# Reading an interface: a minibinder for a phage tail assembly chaperone

Our starting design is a helical minibinder of 76 residues, and the model cannot say with confidence how it sits on its target, a phage tail assembly chaperone from Variovorax. Every structure and change in binding described here is a computed prediction, not an observation.

Target sequence: MARLNLKPNPTFKAKVEIMQPGADSVEVEFVFKHRTRDEMDDFVKSLADMSLEDQVLAVACGWELVDPFNEENVKLLAQSYITAPAAIRDTYVRELIKARQKN

Starting design: MSKEKRLSKAIALAAMYFFLRYKYFGEEKDRKDSEKLLKKVDKESLEEFNKAKEEEKKNGIDAGIEKALDYLNKNQ

Folding the sequences together gives this model.
Amino acid sequence: MARLNLKPNPTFKAKVEIMQPGADSVEVEFVFKHRTRDEMDDFVKSLADMSLEDQVLAVACGWELVDPFNEENVKLLAQSYITAPAAIRDTYVRELIKARQKN
Amino acid sequence: MSKEKRLSKAIALAAMYFFLRYKYFGEEKDRKDSEKLLKKVDKESLEEFNKAKEEEKKNGIDAGIEKALDYLNKNQ
């Protein structure tokens, strides 16, 4: 019996639209963590207990910004762009569902 | 928004995630998990789950996902 994927990629990339006050939105590429079925089940069930910043740190591990991806800079992003954390989380959920649908 | 309301919204999103996996992949465990989760949500969350189901039926899986995410994000 053939197996489709024995060594899945640990991450994937997707662009997140980040709204700017009084300006056009900007697309920023994020590096997201791959989650197994069981890990994703746990993540989705835990959303209510996490701040939006914690949710970003749970789903992403990198971004196409000059600043390093870390907790301090995620907090700064959330302070500066109040809709960005939800946009990041929502993109992650969409991509995982869409990947399952198309693959 | 109260913690109870946020929890109910998150559970409803989880239920939608499992429902869509069931619909797409056919695994019975996902259907059962969705049903168990729906027993834990408040009335408003159940109504919004059903709206997202109807949206998915009418306009496809992407539309259903967006409907469910809009509810989670309302008044966040």

Each mutant is made from the best design so far, the incumbent, and judged against it.

## 1. p.Asp62Met

Problem: Binder Asp62, in helix 4, has no reliably assigned contacts. What happens when its short acidic side chain becomes a flexible, nonpolar methionine?

Solution: The mutant underperforms in silico and is dropped. Its placement is also uncertain, so contacts cannot tell us why.

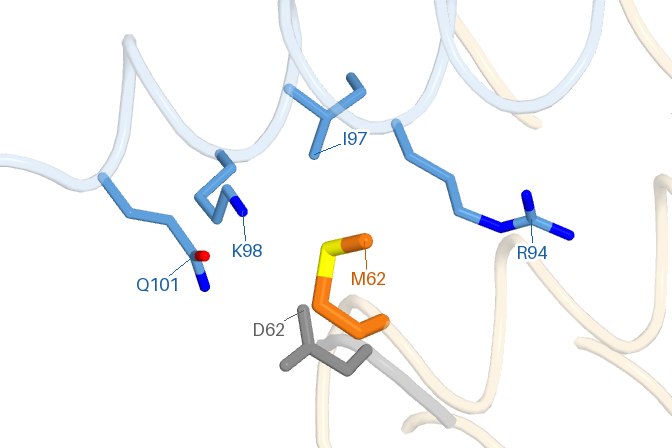
The p.Asp62Met edit, with the old side chain gray, the new one orange, and target Arg94, Ile97, Lys98 and Gln101 blue. Here and below, any dashes link polar atoms that lie close in one sampled model; a bond that most other predictions lack is treated as absent in the text.

## 2. p.Glu27His

Problem: Glu27 lies in a binder loop, with no known partner. Does exchanging its negative charge for an imidazole ring matter?

Solution: Predicted affinity is essentially unchanged. No clear binding mode emerges, and the starting design stays.

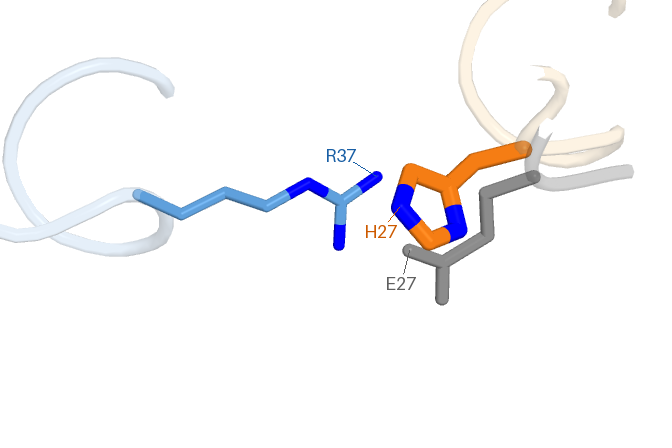
The p.Glu27His edit with target Arg37.

## 3. p.Asp30Gln

Problem: Binder Asp30, in helix 2, likewise has no dependable contacts. How does a longer, neutral amide fare?

Solution: The edit is expected to reduce affinity and is set aside. With neither design reliably docked, the cause remains open.

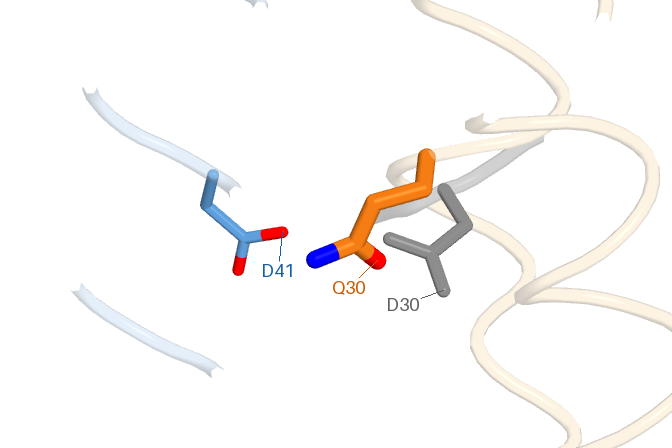
The p.Asp30Gln edit with target Asp41, the old binder overlaid on the new pose.

## 4. p.Asp62Asn

Problem: Back in helix 4, the partners of binder Asp62 are still undefined. What if we keep its shape and remove only its charge?

Solution: Asparagine underperforms in silico, so aspartate remains. The complex is again too uncertain to offer an explanation.

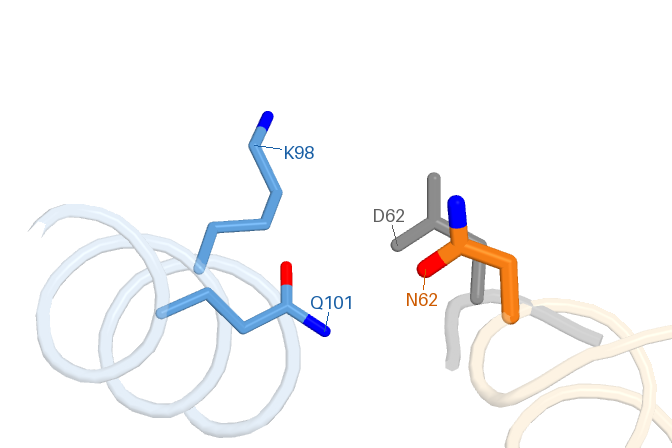
The p.Asp62Asn edit with target Lys98 and Gln101.

## 5. p.Arg21Met

Problem: Binder Arg21, in helix 1, has no contacts we can trust. What follows when this long, positive side chain becomes an uncharged one?

Solution: The edit is expected to enhance affinity, and this mutant becomes the incumbent. The binder now takes a definite position, with Met21 against target Arg37 and Ile97. Methionine plausibly offers nonpolar surface to both, whereas arginine would bring a positive charge near that of Arg37.

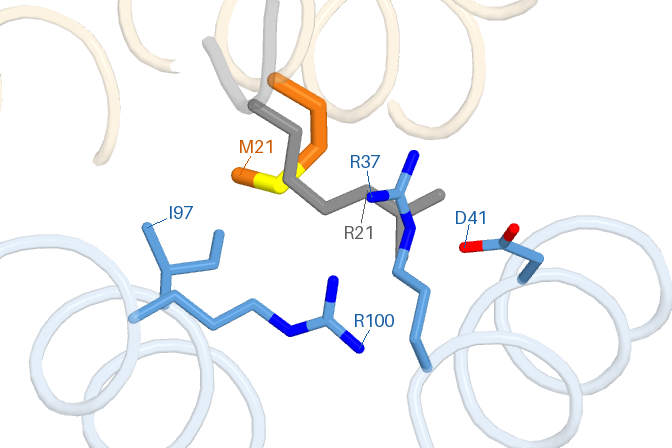
The p.Arg21Met edit with target Arg37, Asp41, Ile97 and Arg100.

## 6. p.Glu27Ala

Problem: In the incumbent, the binder's loop residue Glu27 makes no consistent contact with the target. What does trimming it to alanine do?

Solution: It underperforms in silico, and Glu27 stays. The docking turns uncertain again, which no lost direct contact explains. Histidine is tolerated here in the starting design, so the charge alone may not be what matters.

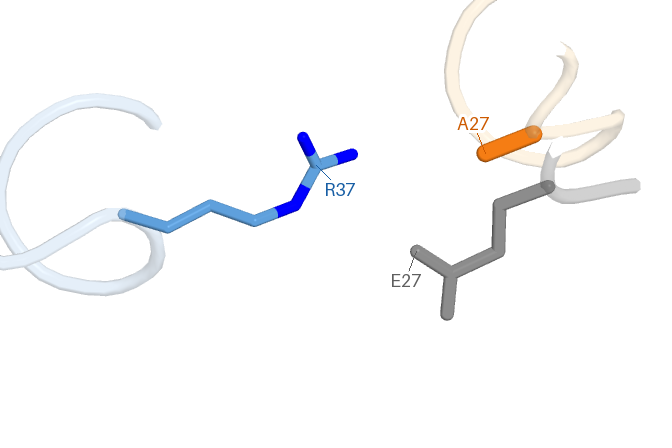
The p.Glu27Ala edit with target Arg37.

## 7. p.Ile61Trp

Problem: Binder Ile61, in helix 4, rests against target Gln101. How does a broad indole ring compare?

Solution: Tryptophan is expected to reduce affinity and is not kept. The model no longer places the binder reliably, perhaps because the ring needs more room than this site offers.

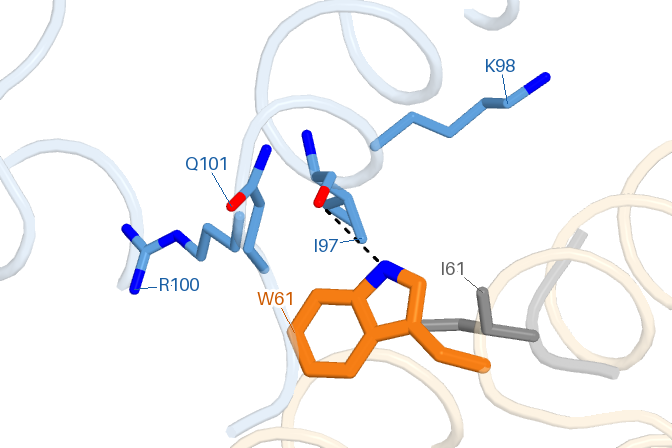
The p.Ile61Trp edit with target Ile97, Lys98, Arg100 and Gln101.

## 8. p.Phe18Ala

Problem: Binder Phe18, in helix 1, lies against target Asp41 and Lys45. What happens if we remove an aromatic ring from these charged neighbours?

Solution: The mutant underperforms in silico, leaving the incumbent in place. Its binding mode is unresolved. Charged residues also have methylene groups to pack against, and alanine probably cannot cover them as the ring does.

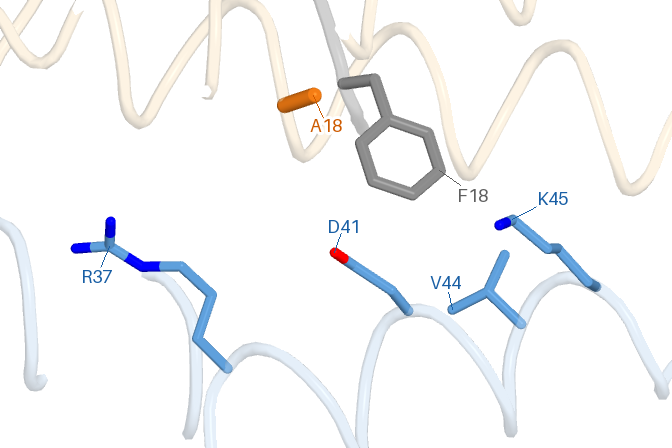
The p.Phe18Ala edit with target Arg37, Asp41, Val44 and Lys45.

## 9. p.Phe18Leu

Problem: Leucine retains much more hydrophobic bulk than alanine. How does it serve where binder Phe18 meets target Asp41 and Lys45?

Solution: This edit is also expected to reduce affinity, so Phe18 remains. Placement again becomes unreliable. Together, the two mutants suggest that the ring's size or flat shape matters beyond simple hydrophobicity.

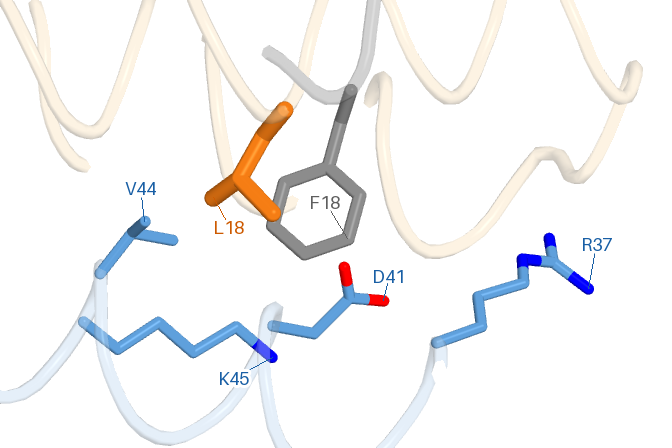
The p.Phe18Leu edit with target Arg37, Asp41, Val44 and Lys45.

## 10. p.Leu7Lys

Problem: Binder Leu7, early in helix 1, touches Ala48 in a target loop. What does a positive charge do here?

Solution: The mutant outperforms in silico by a wide margin and becomes the incumbent. Lys7 keeps the Ala48 contact and forms a salt bridge with target Asp49. Elsewhere, binder Ile11 reaches Ala48, and binder Asp33 pairs with target Lys45. Lysine seems to do two jobs, packing with its carbon chain while its tip meets an opposite charge.

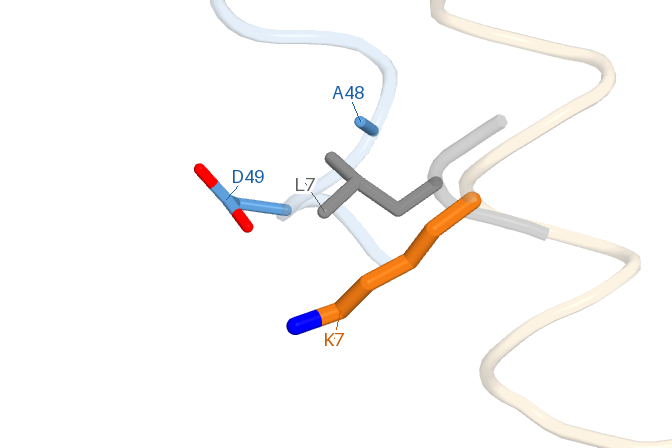
The p.Leu7Lys edit with target Ala48 and Asp49.

## 11. p.Asp62Met

Problem: With Lys7 and Met21 in the binder, its Asp62 only grazes target Lys98 and Gln101. How does methionine fare in this setting?

Solution: This time it is expected to enhance affinity, and it is carried forward. Met62 lies against target Arg94, Ile97 and Lys98. Binder Ile65 gains target Val93, while binder Leu69 loses Arg94. Binder Lys29 exchanges a close approach to target Lys45 for a salt bridge with target Asp41. The contrast with mutant 1 suggests that methionine's reach pays only once the binder is already well seated.

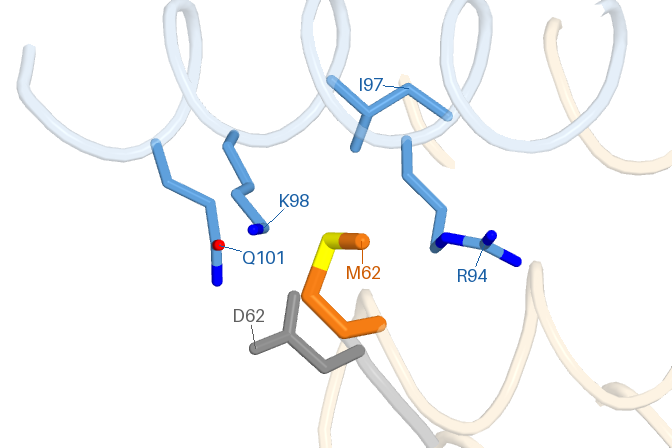
The p.Asp62Met edit with target Arg94, Ile97, Lys98 and Gln101.

## 12. p.Leu69His

Problem: Binder Leu69, in helix 4, leans on target Asp90. What do you expect from a polar ring beside that acid?

Solution: Histidine is expected to reduce affinity sharply and is rejected. It still touches Asp90, but the interface shifts. Binder Lys7 loses its salt bridge, and binder Met62 and Ile65 part from target Ile97 and Val93, respectively. New contacts by binder Arg6, Leu13 and Met21 apparently fail to compensate. Leucine may help hold the helices in position.

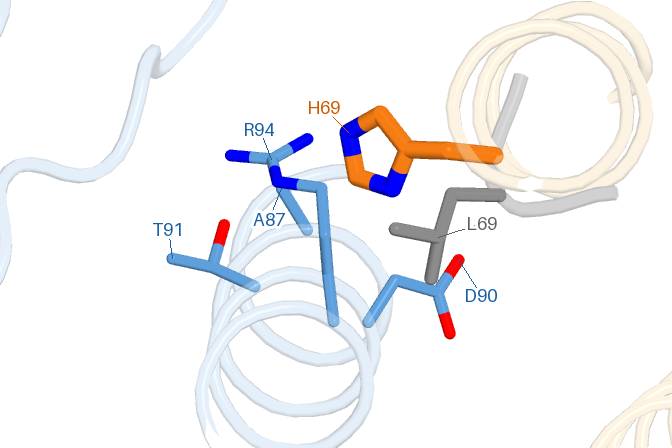
The p.Leu69His edit with target Ala87, Asp90, Thr91 and Arg94, the old binder overlaid on the new pose.

## 13. p.Ala14Leu

Problem: Binder Ala14, in helix 1, meets target Val44. What comes of enlarging one partner in this hydrophobic pair?

Solution: The mutant underperforms badly in silico, and Ala14 stays. No dependable docking remains. The likely reason is crowding, since helices that approach closely may have room for only a methyl group.

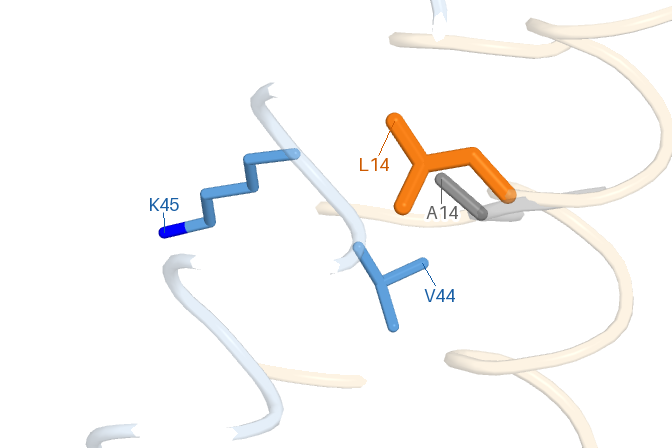
The p.Ala14Leu edit with target Val44 and Lys45.

## 14. p.Leu72Asn

Problem: Binder Leu72, in helix 4, sits against target Arg89. How does a small amide compare with this nonpolar contact?

Solution: Asparagine underperforms in silico, so we keep leucine. Asn72 hydrogen-bonds to Arg89, and binder Tyr24 and Gln76 gain contacts. However, binder Phe25 leaves target Arg100, binder Ile61 leaves target Ile97, and binder Lys29 loses its salt bridge. The hydrogen bond, which must compete with water, probably does not repay these losses.

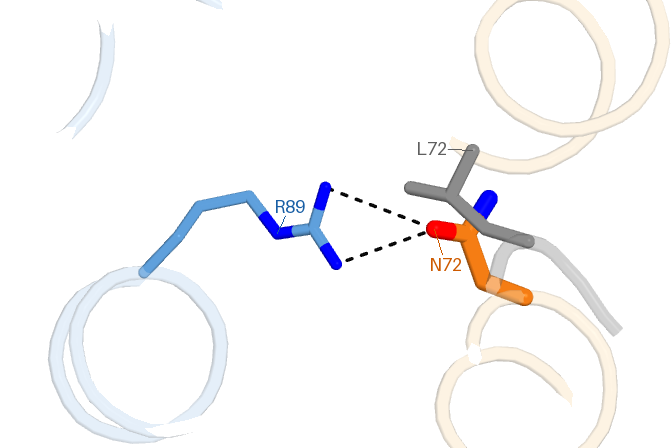
The p.Leu72Asn edit with target Arg89.

## 15. p.Tyr24Ile

Problem: Binder Tyr24, late in helix 1, has no lasting contact with the target. What changes with a smaller, branched side chain?

Solution: Isoleucine outperforms in silico, giving a new incumbent. Ile24 nestles against target Arg100 and Gln101. That fit appears to outweigh the loss of the salt bridges from binder Lys29 and Asp33, and of the contact between binder Ile61 and target Ile97.

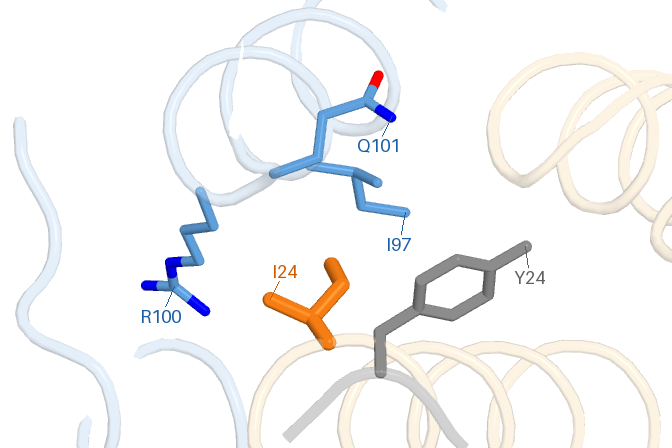
The p.Tyr24Ile edit with target Ile97, Arg100 and Gln101.

## 16. p.Leu69Ala

Problem: Binder Leu69 still touches target Asp90. What if this position stays nonpolar but shrinks?

Solution: The edit is expected to reduce affinity greatly and is discarded. Ala69 keeps the Asp90 contact, but target Arg89 loses both its packing with binder Leu72 and its hydrogen bond with binder Asn73. As with histidine, the losses fall elsewhere, suggesting that leucine's shape supports the surrounding interface.

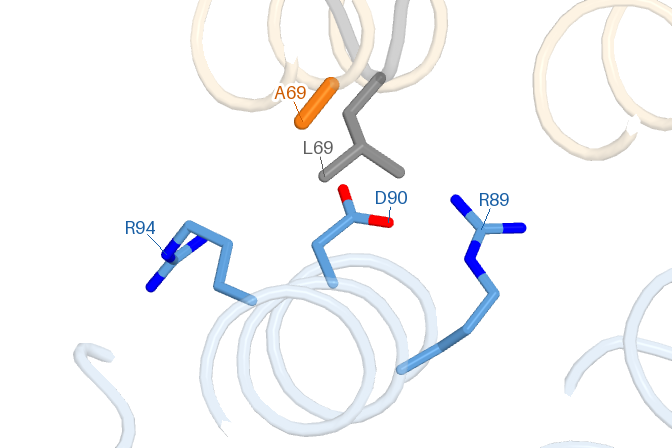
The p.Leu69Ala edit with target Arg89, Asp90 and Arg94.

## 17. p.Ile24Phe

Problem: Binder Ile24 contacts target Arg100 and Gln101. How does an aromatic ring without tyrosine's hydroxyl fare?

Solution: Phenylalanine underperforms in silico, and Ile24 is retained. Phe24 touches the same residues, so the contacts alone do not explain the difference. Since both aromatics trail isoleucine, the site may prefer a compact, branched shape.

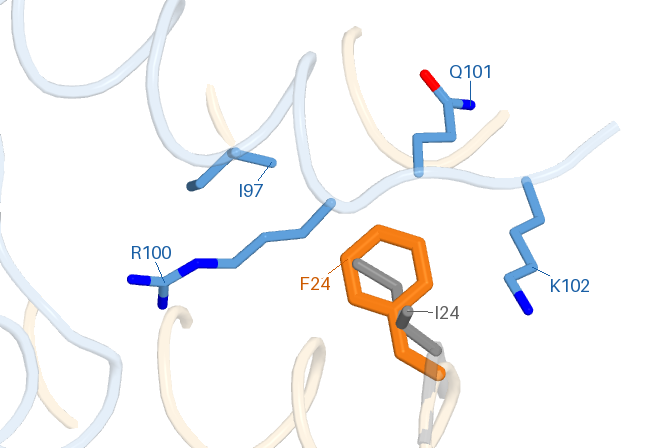
The p.Ile24Phe edit with target Ile97, Arg100, Gln101 and Lys102.

## 18. p.Ile65Leu

Problem: Binder Ile65, in helix 4, covers target Val93 and Ile97. Does moving the side chain's branch point matter?

Solution: The two designs are about level in silico, and the incumbent stands. Leu65 keeps both contacts and adds target Arg94. This hydrophobic patch seems to accept either isomer.

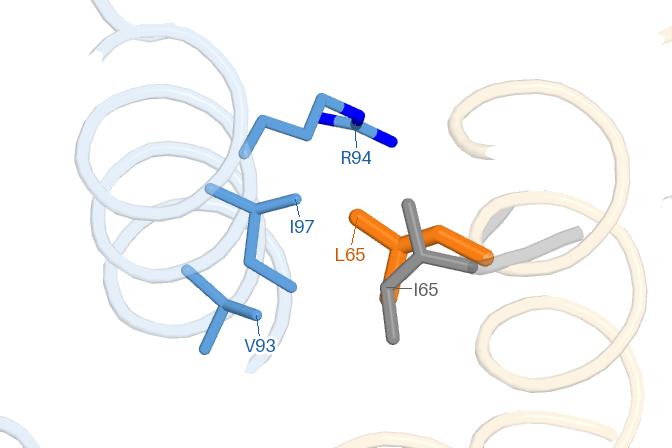
The p.Ile65Leu edit with target Val93, Arg94 and Ile97.

## What does this target want from a binder?

The best design is mutant 15, which carries p.Leu7Lys + p.Arg21Met + p.Tyr24Ile + p.Asp62Met. It far outperforms the start in silico, and its interface is predicted with confidence.

Final design: MSKEKRKSKAIALAAMYFFLMYKIFGEEKDRKDSEKLLKKVDKESLEEFNKAKEEEKKNGIMAGIEKALDYLNKNQ

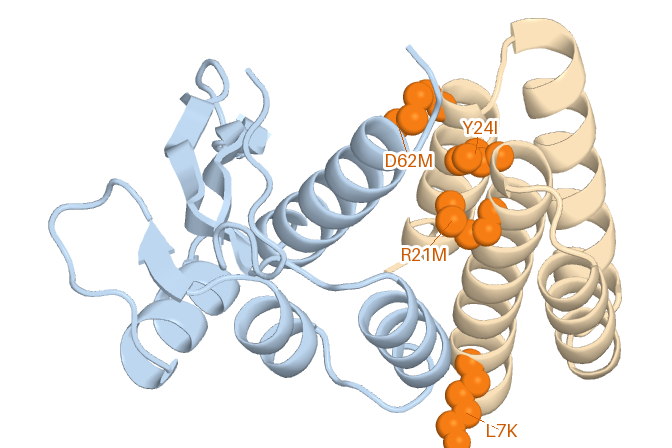
The whole final complex, with the target pale blue, the binder pale orange and side chains that differ from the start as orange spheres.

Along binder helix 1, the predictions favor lysine at position 7 beside target Asp49, a small residue at 14 against target Val44, and phenylalanine at 18 across target Asp41, Val44 and Lys45. They also favor methionine at 21 against target Arg37, and isoleucine at 24 against target Arg100 and Gln101.

Along helix 4, they favor nonpolar side chains: isoleucine at 61, methionine at 62 once the binder is seated, isoleucine or leucine at 65, and leucine at 69 and 72. These cover a stretch of the target from Arg89 to Gln101, including several charged residues.

Polar contacts complete the modelled interface. Binder Tyr17 hydrogen-bonds to target Asp41 and Arg100, and binder Asn73 to target Arg89 and Asp90. Binder Asp30 and Glu66 form salt bridges with target Arg37 and Arg94, respectively. No mutant tests these binder residues in a confidently docked design.

The predictions disfavor extra bulk at binder positions 14 and 61, smaller side chains at 18 and 69, aromatics at 24, alanine at 27, and the polar replacements tried at 69 and 72. Although this target surface is rich in charges, they mostly favor well-fitted nonpolar packing against it, with an opposite charge where a partner is within reach.